# Shaping a nanobody against a Chitinophaga immunity protein

The surface this nanobody covers combines the target's N-terminus and first helix with a charged loop from later in the chain. Acidic and basic side chains lie there beside small hydrophobic ones. The target is an Immunity protein 35 domain-containing protein from Chitinophaga.

Target sequence: MVTYQEALGIIKKYLNIDQDASFFIMEDKTVEFEYGWVFFYQTTDYIEINGVKVGLGGNAPYIVDKRDGSVHVTGTAYPHQKYINDYIEKVKHLGE

Starting nanobody: QVQLVESGGGLVQAGDSLRLACAASGITSRIRIMGWFRQAPGKEREYIARIFVSVDVAYYADSVKGRYTISRDNAKNTAYLQMNSLKPEDTANYYCAARVRLRGFGEGDEYDYWGQGTQVTVSS

Folding the sequences together gives this model.
């Protein structure tokens, strides 16, 4: 099984965080479930839009599957649990 | 099914480098993880490195961190293990392994296919 530290390193590389320190993983928000983890990330800086400073919006969290280390994007249209449940339904039969 | 064949082992002196290769054949598009292990006489098999194929990210055991590098050539379906600054303690039979199946937590062996091994002997 993929360890938490392996999964964290995978998503950091996937998001290029080591080369672009403008992003960070919100580890205190990480959600663990049967098939892996949901990782959340945010910018450390704000961007300016029409004179207003705005943080990154619409940053969909990522699932890392603990069975193979694969990365899967979620979405922002629904609560995080819906994306977790959808992922579980999709993959629960693959190990059979 | 997948077949794995290791090569590149041999006799070297402490401080030398060696590069091992693991050639995969068969249904290689389904390989998800490739790993390297070693077993010295009278010892249990030791994990040394693995690479997660879909993201091309590698991890290493503390005993080899900084000295060994794992890589892949996707076009040749071959994983490599570059071993630098070899020590007599690195003497072992080195095995390549592949995970193909997705299993639930704690089910069976983590790796589905194993190579036959290649011997590395490091003299002092």
């Amino acid at each position: 099984m993929v360890t938490y530290q392996e999964a964290l390193g995978i998503i950091k590389k996937y998001l290029n965080i080591d080369q672009d320190a403008s992003f960070f993983i919100m580890e205190d928000k990480t959600v663990e479930f049967e098939y892996g983890w949901v990782f959340f990330y945010q910018t450390t800086d704000y961007i300016e839009i029409n004179g207003v400073k705005v943080g990154l919006g619409g940053n969909a969290p990522y699932i890392v599957d603990k069975r193979d280390g694969s990365v899967h994007v979620t979405g922002t249209a629904y609560p995080h649990q819906k994306y977790i449940n959808d992922y579980i339904e999709k993959v629960k039969h693959l190990g059979e | 099914q997948v077949q794995l064949v290791e090569s590149g082992g041999g006799l070297v002196q402490a401080g030398d480098s060696l590069r091992l290769a693991c050639a995969a054949s068969g249904i290689t598009s389904r390989i998800r993880i490739m790993g390297w292990f070693r077993q010295a006489p009278g010892k249990e098999r030791e994990y040394i490195a693995r690479i997660f194929v879909s993201v091309d990210v590698a991890y290493y055991a503390d005993s080899v961190k900084g000295r060994y590098t794992i890589s892949r050539d996707n076009a040749k379906n071959t994983a490599y293990l570059q071993m630098n600054s070899l020590k007599p303690e690195d003497t072992a039979n080195y095995y390549c392994a592949a995970r193909v199946r997705l299993r639930g937590f704690g089910e069976g062996d983590e790796y589905d296919y194993w190579g036959q091994g290649t011997q590395v002997t490091v003299s002092s």

Residues are numbered sequentially along each chain, without an antibody numbering scheme. At the start, the binder's CDR2 meets the target helix at Glu6, Ile10 and Lys13, CDR1 rests on target Asp68, and CDR3 reaches the target's Met1, Arg67 and C-terminal tail. All structures and outcomes here are computed predictions, and none comes from an experiment.

## 1. Val57Tyr and Leu102His

Q: Binder Val57 lies against target Ile10 and Lys13. Binder Leu102 touches target Arg67, Asp68 and Leu94 and shares a backbone hydrogen bond with Gly95. What do Val57Tyr and Leu102His do together?

A: The mutant scores above the start and becomes the running best. Tyr57 spans target Glu6, Gly9, Ile10 and Lys13, while His102 keeps only Arg67. Binder Ser54 gains a hydrogen bond to the target's Gly69 backbone, and binder Val55 trades target Val71 for packing and a hydrogen bond with Lys13. Binder Arg32 loses its salt bridge to target Asp68, and binder Tyr59 its bond to the Glu6 backbone. Wider coverage of the helix may outweigh the losses, though neither swap can be credited alone.

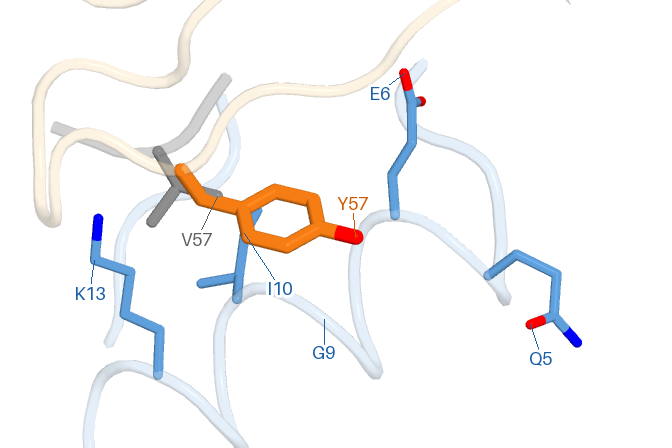
Val57Tyr is shown with the old side chain in gray, the new one in orange, and target residues including Glu6, Ile10 and Lys13 in blue. These views use one predicted model apiece and draw its polar contacts as dashes; the text goes by what most predictions agree on, which may be fewer bonds.

## 2. Tyr59Trp

Q: Binder Tyr59, in CDR2, rests on target Glu6. How does Tyr59Trp fare?

A: It scores far below the running best. No reliable binding pose emerges, perhaps because the larger indole cannot fit beside the helix.

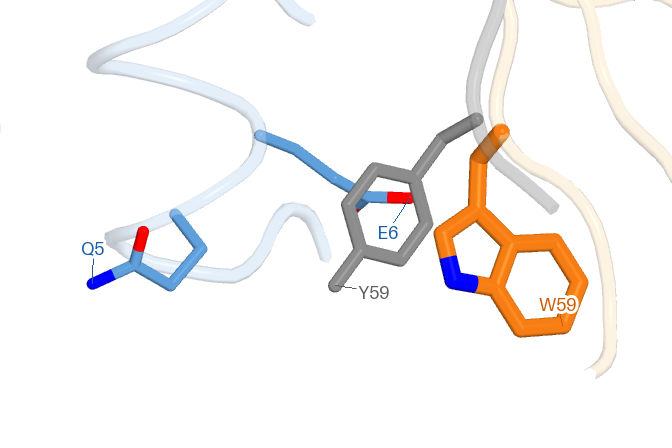
Tyr59Trp is shown beside target Gln5 and Glu6.

## 3. Tyr57Asn and Arg101His

Q: Binder Tyr57 covers target Glu6, Gly9, Ile10 and Lys13, while Arg101 in CDR3 only grazes target Asp68. What follows from Tyr57Asn with Arg101His?

A: The pair is expected to hurt badly, and the nanobody's placement becomes uncertain. A short, polar asparagine probably cannot cover the helix as the ring does, but the histidine may also contribute.

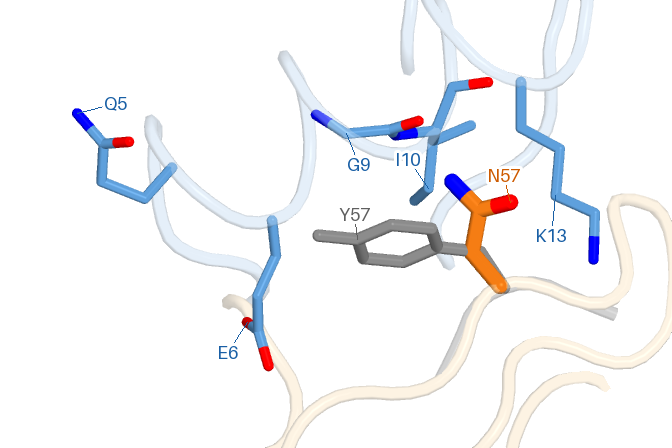
Tyr57Asn is overlaid on the earlier design's pose near target Glu6, Gly9, Ile10 and Lys13.

## 4. Arg32His

Q: Arg32, in the binder's CDR1, leans on target Asp68. What is the effect of Arg32His?

A: This mutant scores far below the running best, with no trustworthy pose. Histidine is shorter and mostly neutral, so arginine's reach and charge may matter near this acid even without a salt bridge.

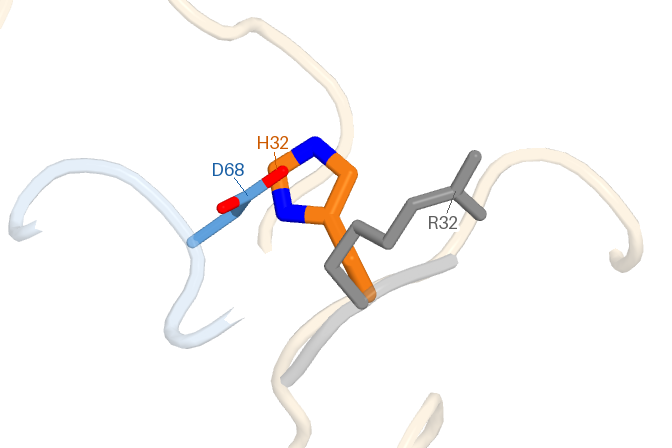
Arg32His is shown next to target Asp68.

## 5. Ile33Gly

Q: The neighbouring binder residue, Ile33, also touches target Asp68. How does Ile33Gly compare?

A: It is expected to hurt greatly, and the complex is no longer well defined. Removing the side chain may leave a gap and loosen CDR1.

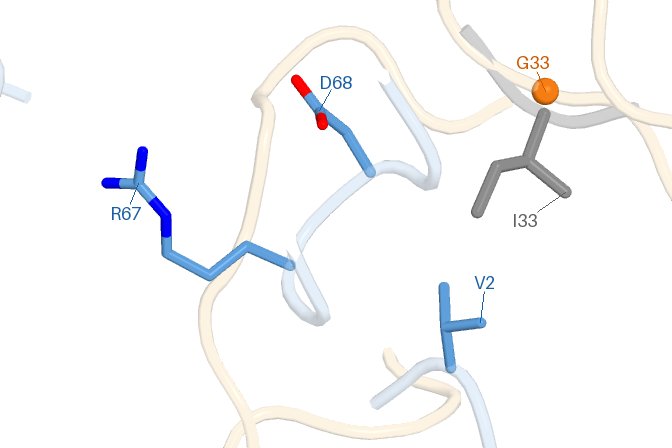
Ile33Gly is overlaid on the earlier pose with target Val2, Arg67 and Asp68.

## 6. His102Gln

Q: Binder His102 sits against target Arg67. What does His102Gln change?

A: The mutant scores about level with the running best and is not kept. Gln102 still meets Arg67, and binder Gly104 adds a backbone hydrogen bond with target Gly95. Either polar side chain seems adequate here.

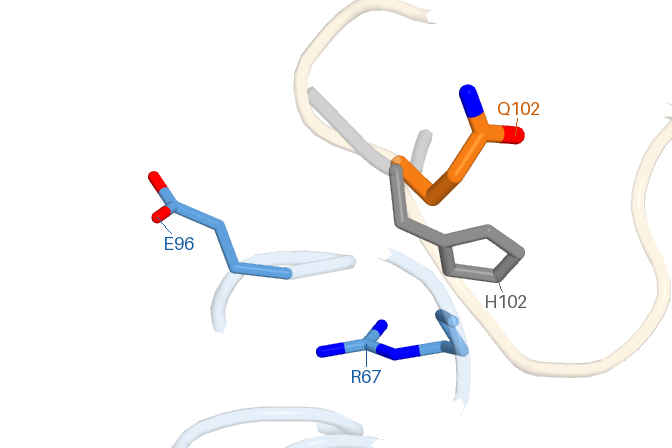
His102Gln is shown with target Arg67 and Glu96.

## 7. Phe52Tyr

Q: Binder Phe52, in CDR2, nestles among target Val2, Glu6 and Ile10. What happens with Phe52Tyr?

A: It scores far below the running best and yields no convincing pose. The only addition is a hydroxyl, which suggests a snug, largely nonpolar site with no place for it.

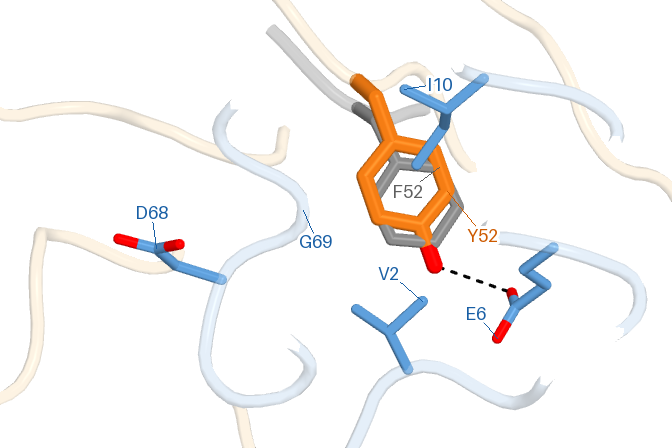
Phe52Tyr is shown among target Val2, Glu6, Ile10, Asp68 and Gly69.

## 8. Phe52Leu and Tyr57Leu

Q: Binder Phe52 and Tyr57 both touch target Glu6 and Ile10, with the former also reaching Val2 and the latter Gly9 and Lys13. How do Phe52Leu and Tyr57Leu fare?

A: Together they are expected to hurt severely, leaving no dependable pose. Leucine is hydrophobic but probably lacks the rings' reach and flat faces. Either swap, or both, could be responsible.

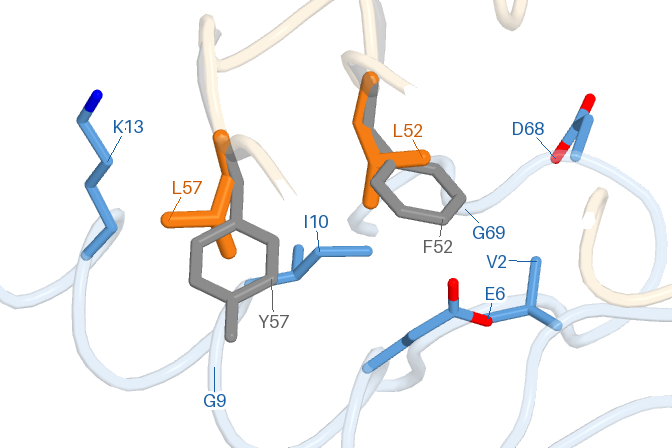
Phe52Leu and Tyr57Leu are overlaid on the earlier pose near target Val2, Glu6, Ile10 and Lys13.

## 9. Val55Ile and Asp56Ser

Q: Binder Val55 contacts target Ile10, Lys13 and Tyr14, and the backbones of both Val55 and its neighbour Asp56 hydrogen-bond to Lys13. What comes of Val55Ile with Asp56Ser?

A: The mutant scores far below the running best and cannot be placed with confidence. Extra bulk at 55 or loss of the aspartate might disturb the CDR2 turn that holds the lysine, but the effects cannot be separated.

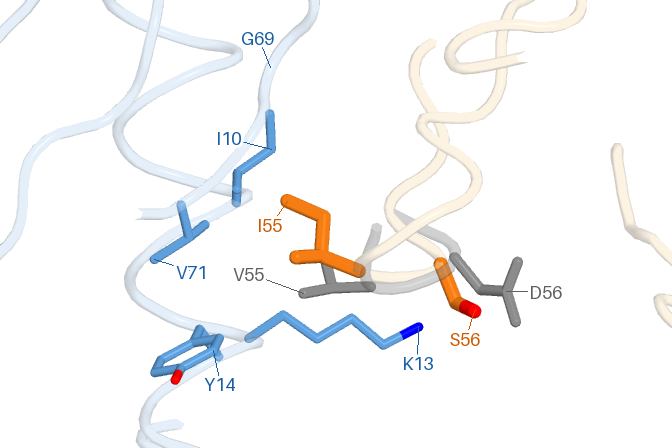
Val55Ile and Asp56Ser are overlaid on the earlier pose beside target Ile10, Lys13 and Tyr14.

## 10. Tyr59Ser

Q: Binder Tyr59 still rests on target Glu6. What does Tyr59Ser do?

A: It is expected to help, and the swap joins the running best. Ser59 stays in contact with Glu6 and adds a hydrogen bond to it. Given the tryptophan result, a compact donor appears to suit this spot better than a bulky ring.

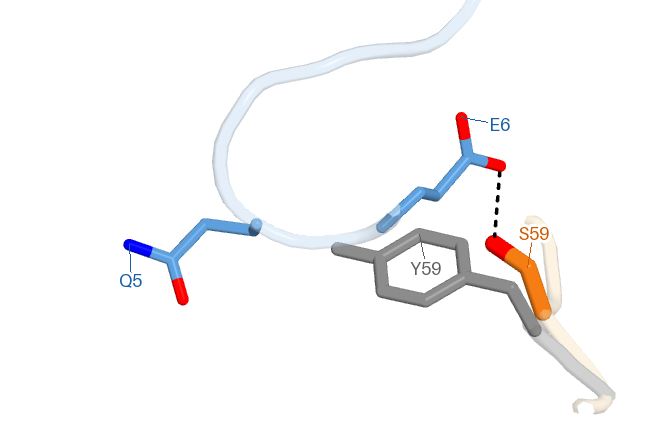
Tyr59Ser is shown beside target Gln5 and Glu6.

## 11. Phe105Leu

Q: Binder Phe105, in CDR3, touches target Met1, Tyr35, Lys66 and Arg67. How does Phe105Leu compare?

A: It scores about the same, so the running best stands. Leu105 retains only Arg67, and binder Arg103 loses touch with target Gly95. The lost contacts apparently contribute little.

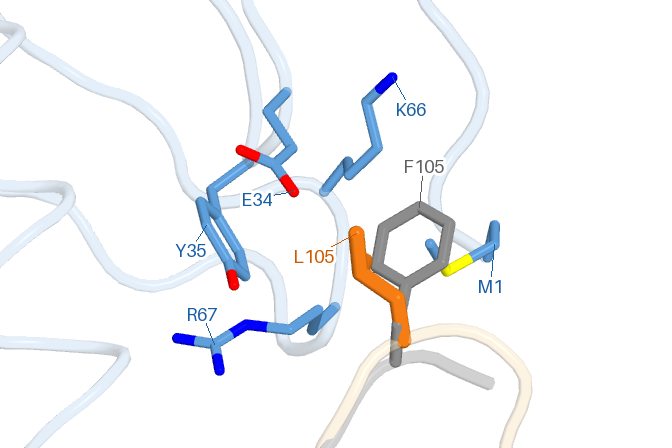
Phe105Leu is shown with target Met1, Tyr35, Lys66 and Arg67.

## 12. Tyr57Ile

Q: Binder Tyr57 now lies over target Glu6, Gly9 and Ile10. What follows from Tyr57Ile?

A: This mutant scores far below the running best. Ile57 touches Gly9 and Lys13 but misses Glu6 and Ile10, and the backbone of binder Asp56 loses its bond to Lys13. Glycine leaves a flat patch on the helix, which a ring probably covers better than a branched side chain.

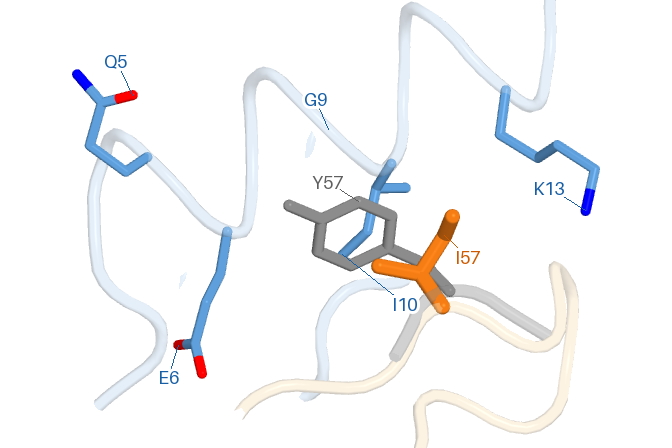
Tyr57Ile is shown against target Glu6, Gly9, Ile10 and Lys13.

## 13. Arg101Pro

Q: Binder Arg101 makes only glancing contact with target Asp68. What is the effect of Arg101Pro?

A: The mutant scores above the running best and replaces it. Pro101 itself hardly meets Asp68, but binder Arg103 gains contact with target Lys92, and binder Gly104 forms a backbone hydrogen bond with target Val91. Proline may stiffen CDR3 in a shape that fits the target's C-terminal helix.

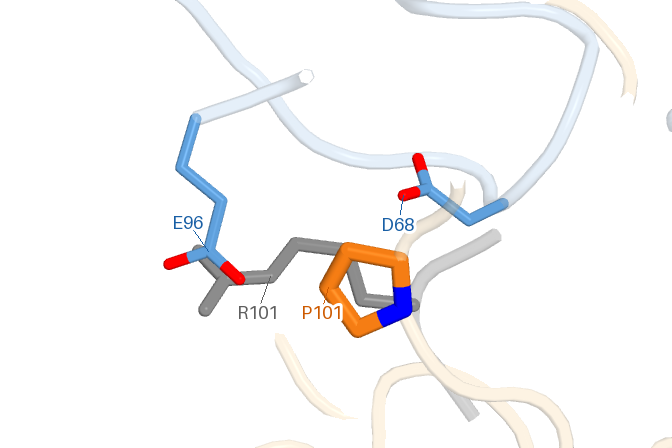
Arg101Pro is shown near target Asp68 and Glu96.

## 14. Arg50Thr and His102Phe

Q: Binder Arg50, in CDR2, forms a salt bridge with target Glu6 and hydrogen-bonds to the Met1 backbone. Binder His102 bonds through its backbone to target Arg67. How do Arg50Thr and His102Phe fare?

A: They are expected to hurt heavily, and no credible pose results. Threonine cannot replace the salt bridge, a plausible cause, although the phenylalanine may also disturb CDR3.

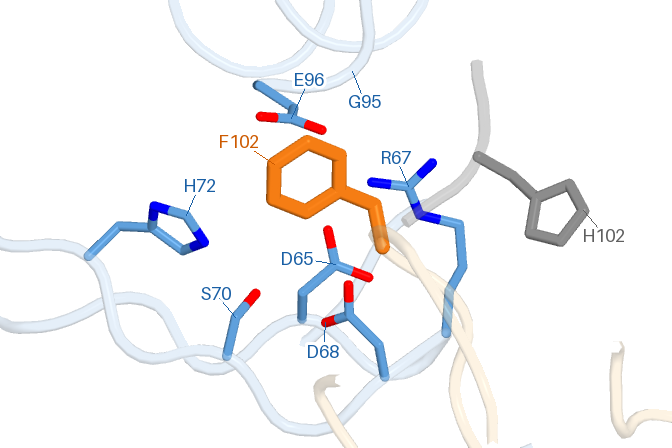
His102Phe is overlaid on the earlier pose near target Arg67, Asp68 and Gly95.

## 15. Phe52Met

Q: Binder Phe52 now contacts target Val2, Glu6, Ile10 and Gly69. What happens with Phe52Met?

A: It scores below the running best. Met52 keeps Val2 and Glu6 but loses Ile10 and Gly69. Binder Val55 also stops packing against target Lys13 and Tyr14, and binder His102 loses its bond to target Arg67. The flexible chain seems to fill the ring's space only partly.

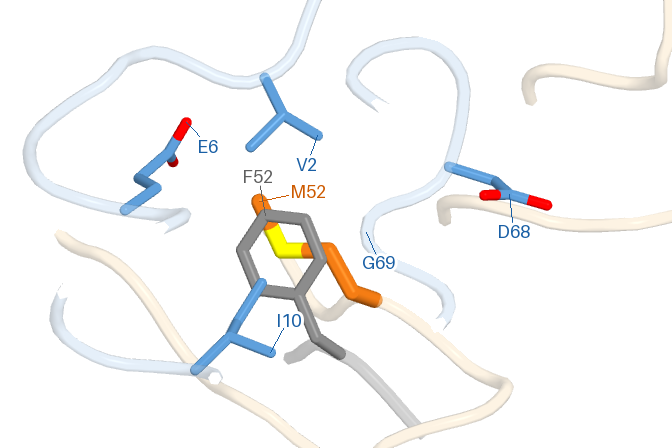
Phe52Met is shown among target Val2, Glu6, Ile10 and Gly69.

## 16. Arg103Ser and Phe105Trp

Q: Binder Arg103 lies along target Lys92 and His93, bonding to the latter's backbone, while binder Phe105 touches target Met1, Glu34, Tyr35 and Arg67. What do Arg103Ser and Phe105Trp do?

A: The pair scores on a par with the running best and is not carried forward. Ser103 touches target Leu94 instead, and Trp105 adds target Lys66 to the old ring's contacts. Both positions may be tolerant, or a gain may offset a loss.

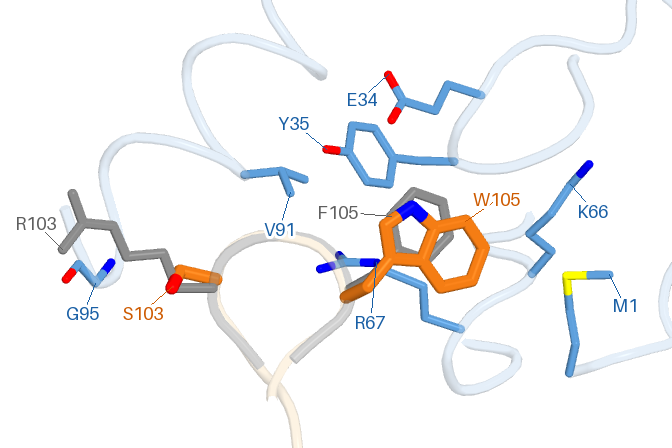
Arg103Ser and Phe105Trp are shown with target Met1, Tyr35, Lys66, Arg67 and Val91.

## 17. Arg50Leu

Q: Binder Arg50 links target Glu6 and the Met1 backbone. How does Arg50Leu compare?

A: It scores far below the running best, with no reliable pose. Leucine can make neither the salt bridge nor the hydrogen bond, so this single swap suggests that arginine is a polar anchor.

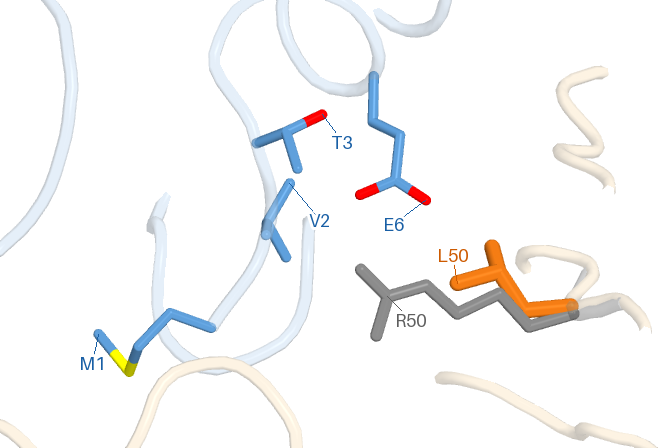
Arg50Leu is overlaid on the earlier pose beside target Met1, Val2, Thr3 and Glu6.

## The overall best

The best design is mutant 13, which carries Val57Tyr, Tyr59Ser, Arg101Pro and Leu102His. It scores far above the start, and its interface is predicted with confidence.

Final nanobody: QVQLVESGGGLVQAGDSLRLACAASGITSRIRIMGWFRQAPGKEREYIARIFVSVDYASYADSVKGRYTISRDNAKNTAYLQMNSLKPEDTANYYCAARVPHRGFGEGDEYDYWGQGTQVTVSS

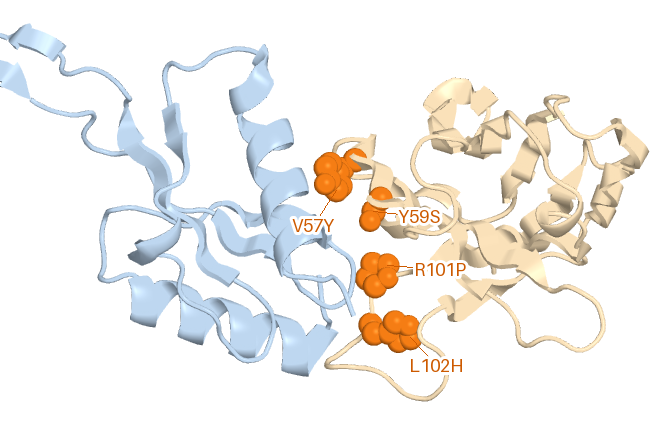
The whole final complex shows the target in pale blue, the binder in pale orange and the side chains changed from the start as orange spheres.

## What this target wants

The predictions favor a binder whose CDR2 closely fits the target's N-terminus and first helix. That means arginine at binder position 50 for target Met1 and Glu6, phenylalanine at 52 against Val2 and Ile10, tyrosine at 57 over Gly9, and a small hydrogen-bond donor at 59 for Glu6. They also favor keeping the binder's Val55 and Asp56 pair at target Lys13, and its Arg32 and Ile33 at target Asp68.

CDR3 appears more forgiving. Proline is favored at binder position 101, probably for loop shape, while histidine or glutamine serves at 102 and phenylalanine or leucine at 105.

The binder changes predicted to weaken binding are removing the charge at 50, adding a hydroxyl or giving up the ring at 52, putting a branched aliphatic side chain at 57, enlarging 59, and shortening 32 or 33.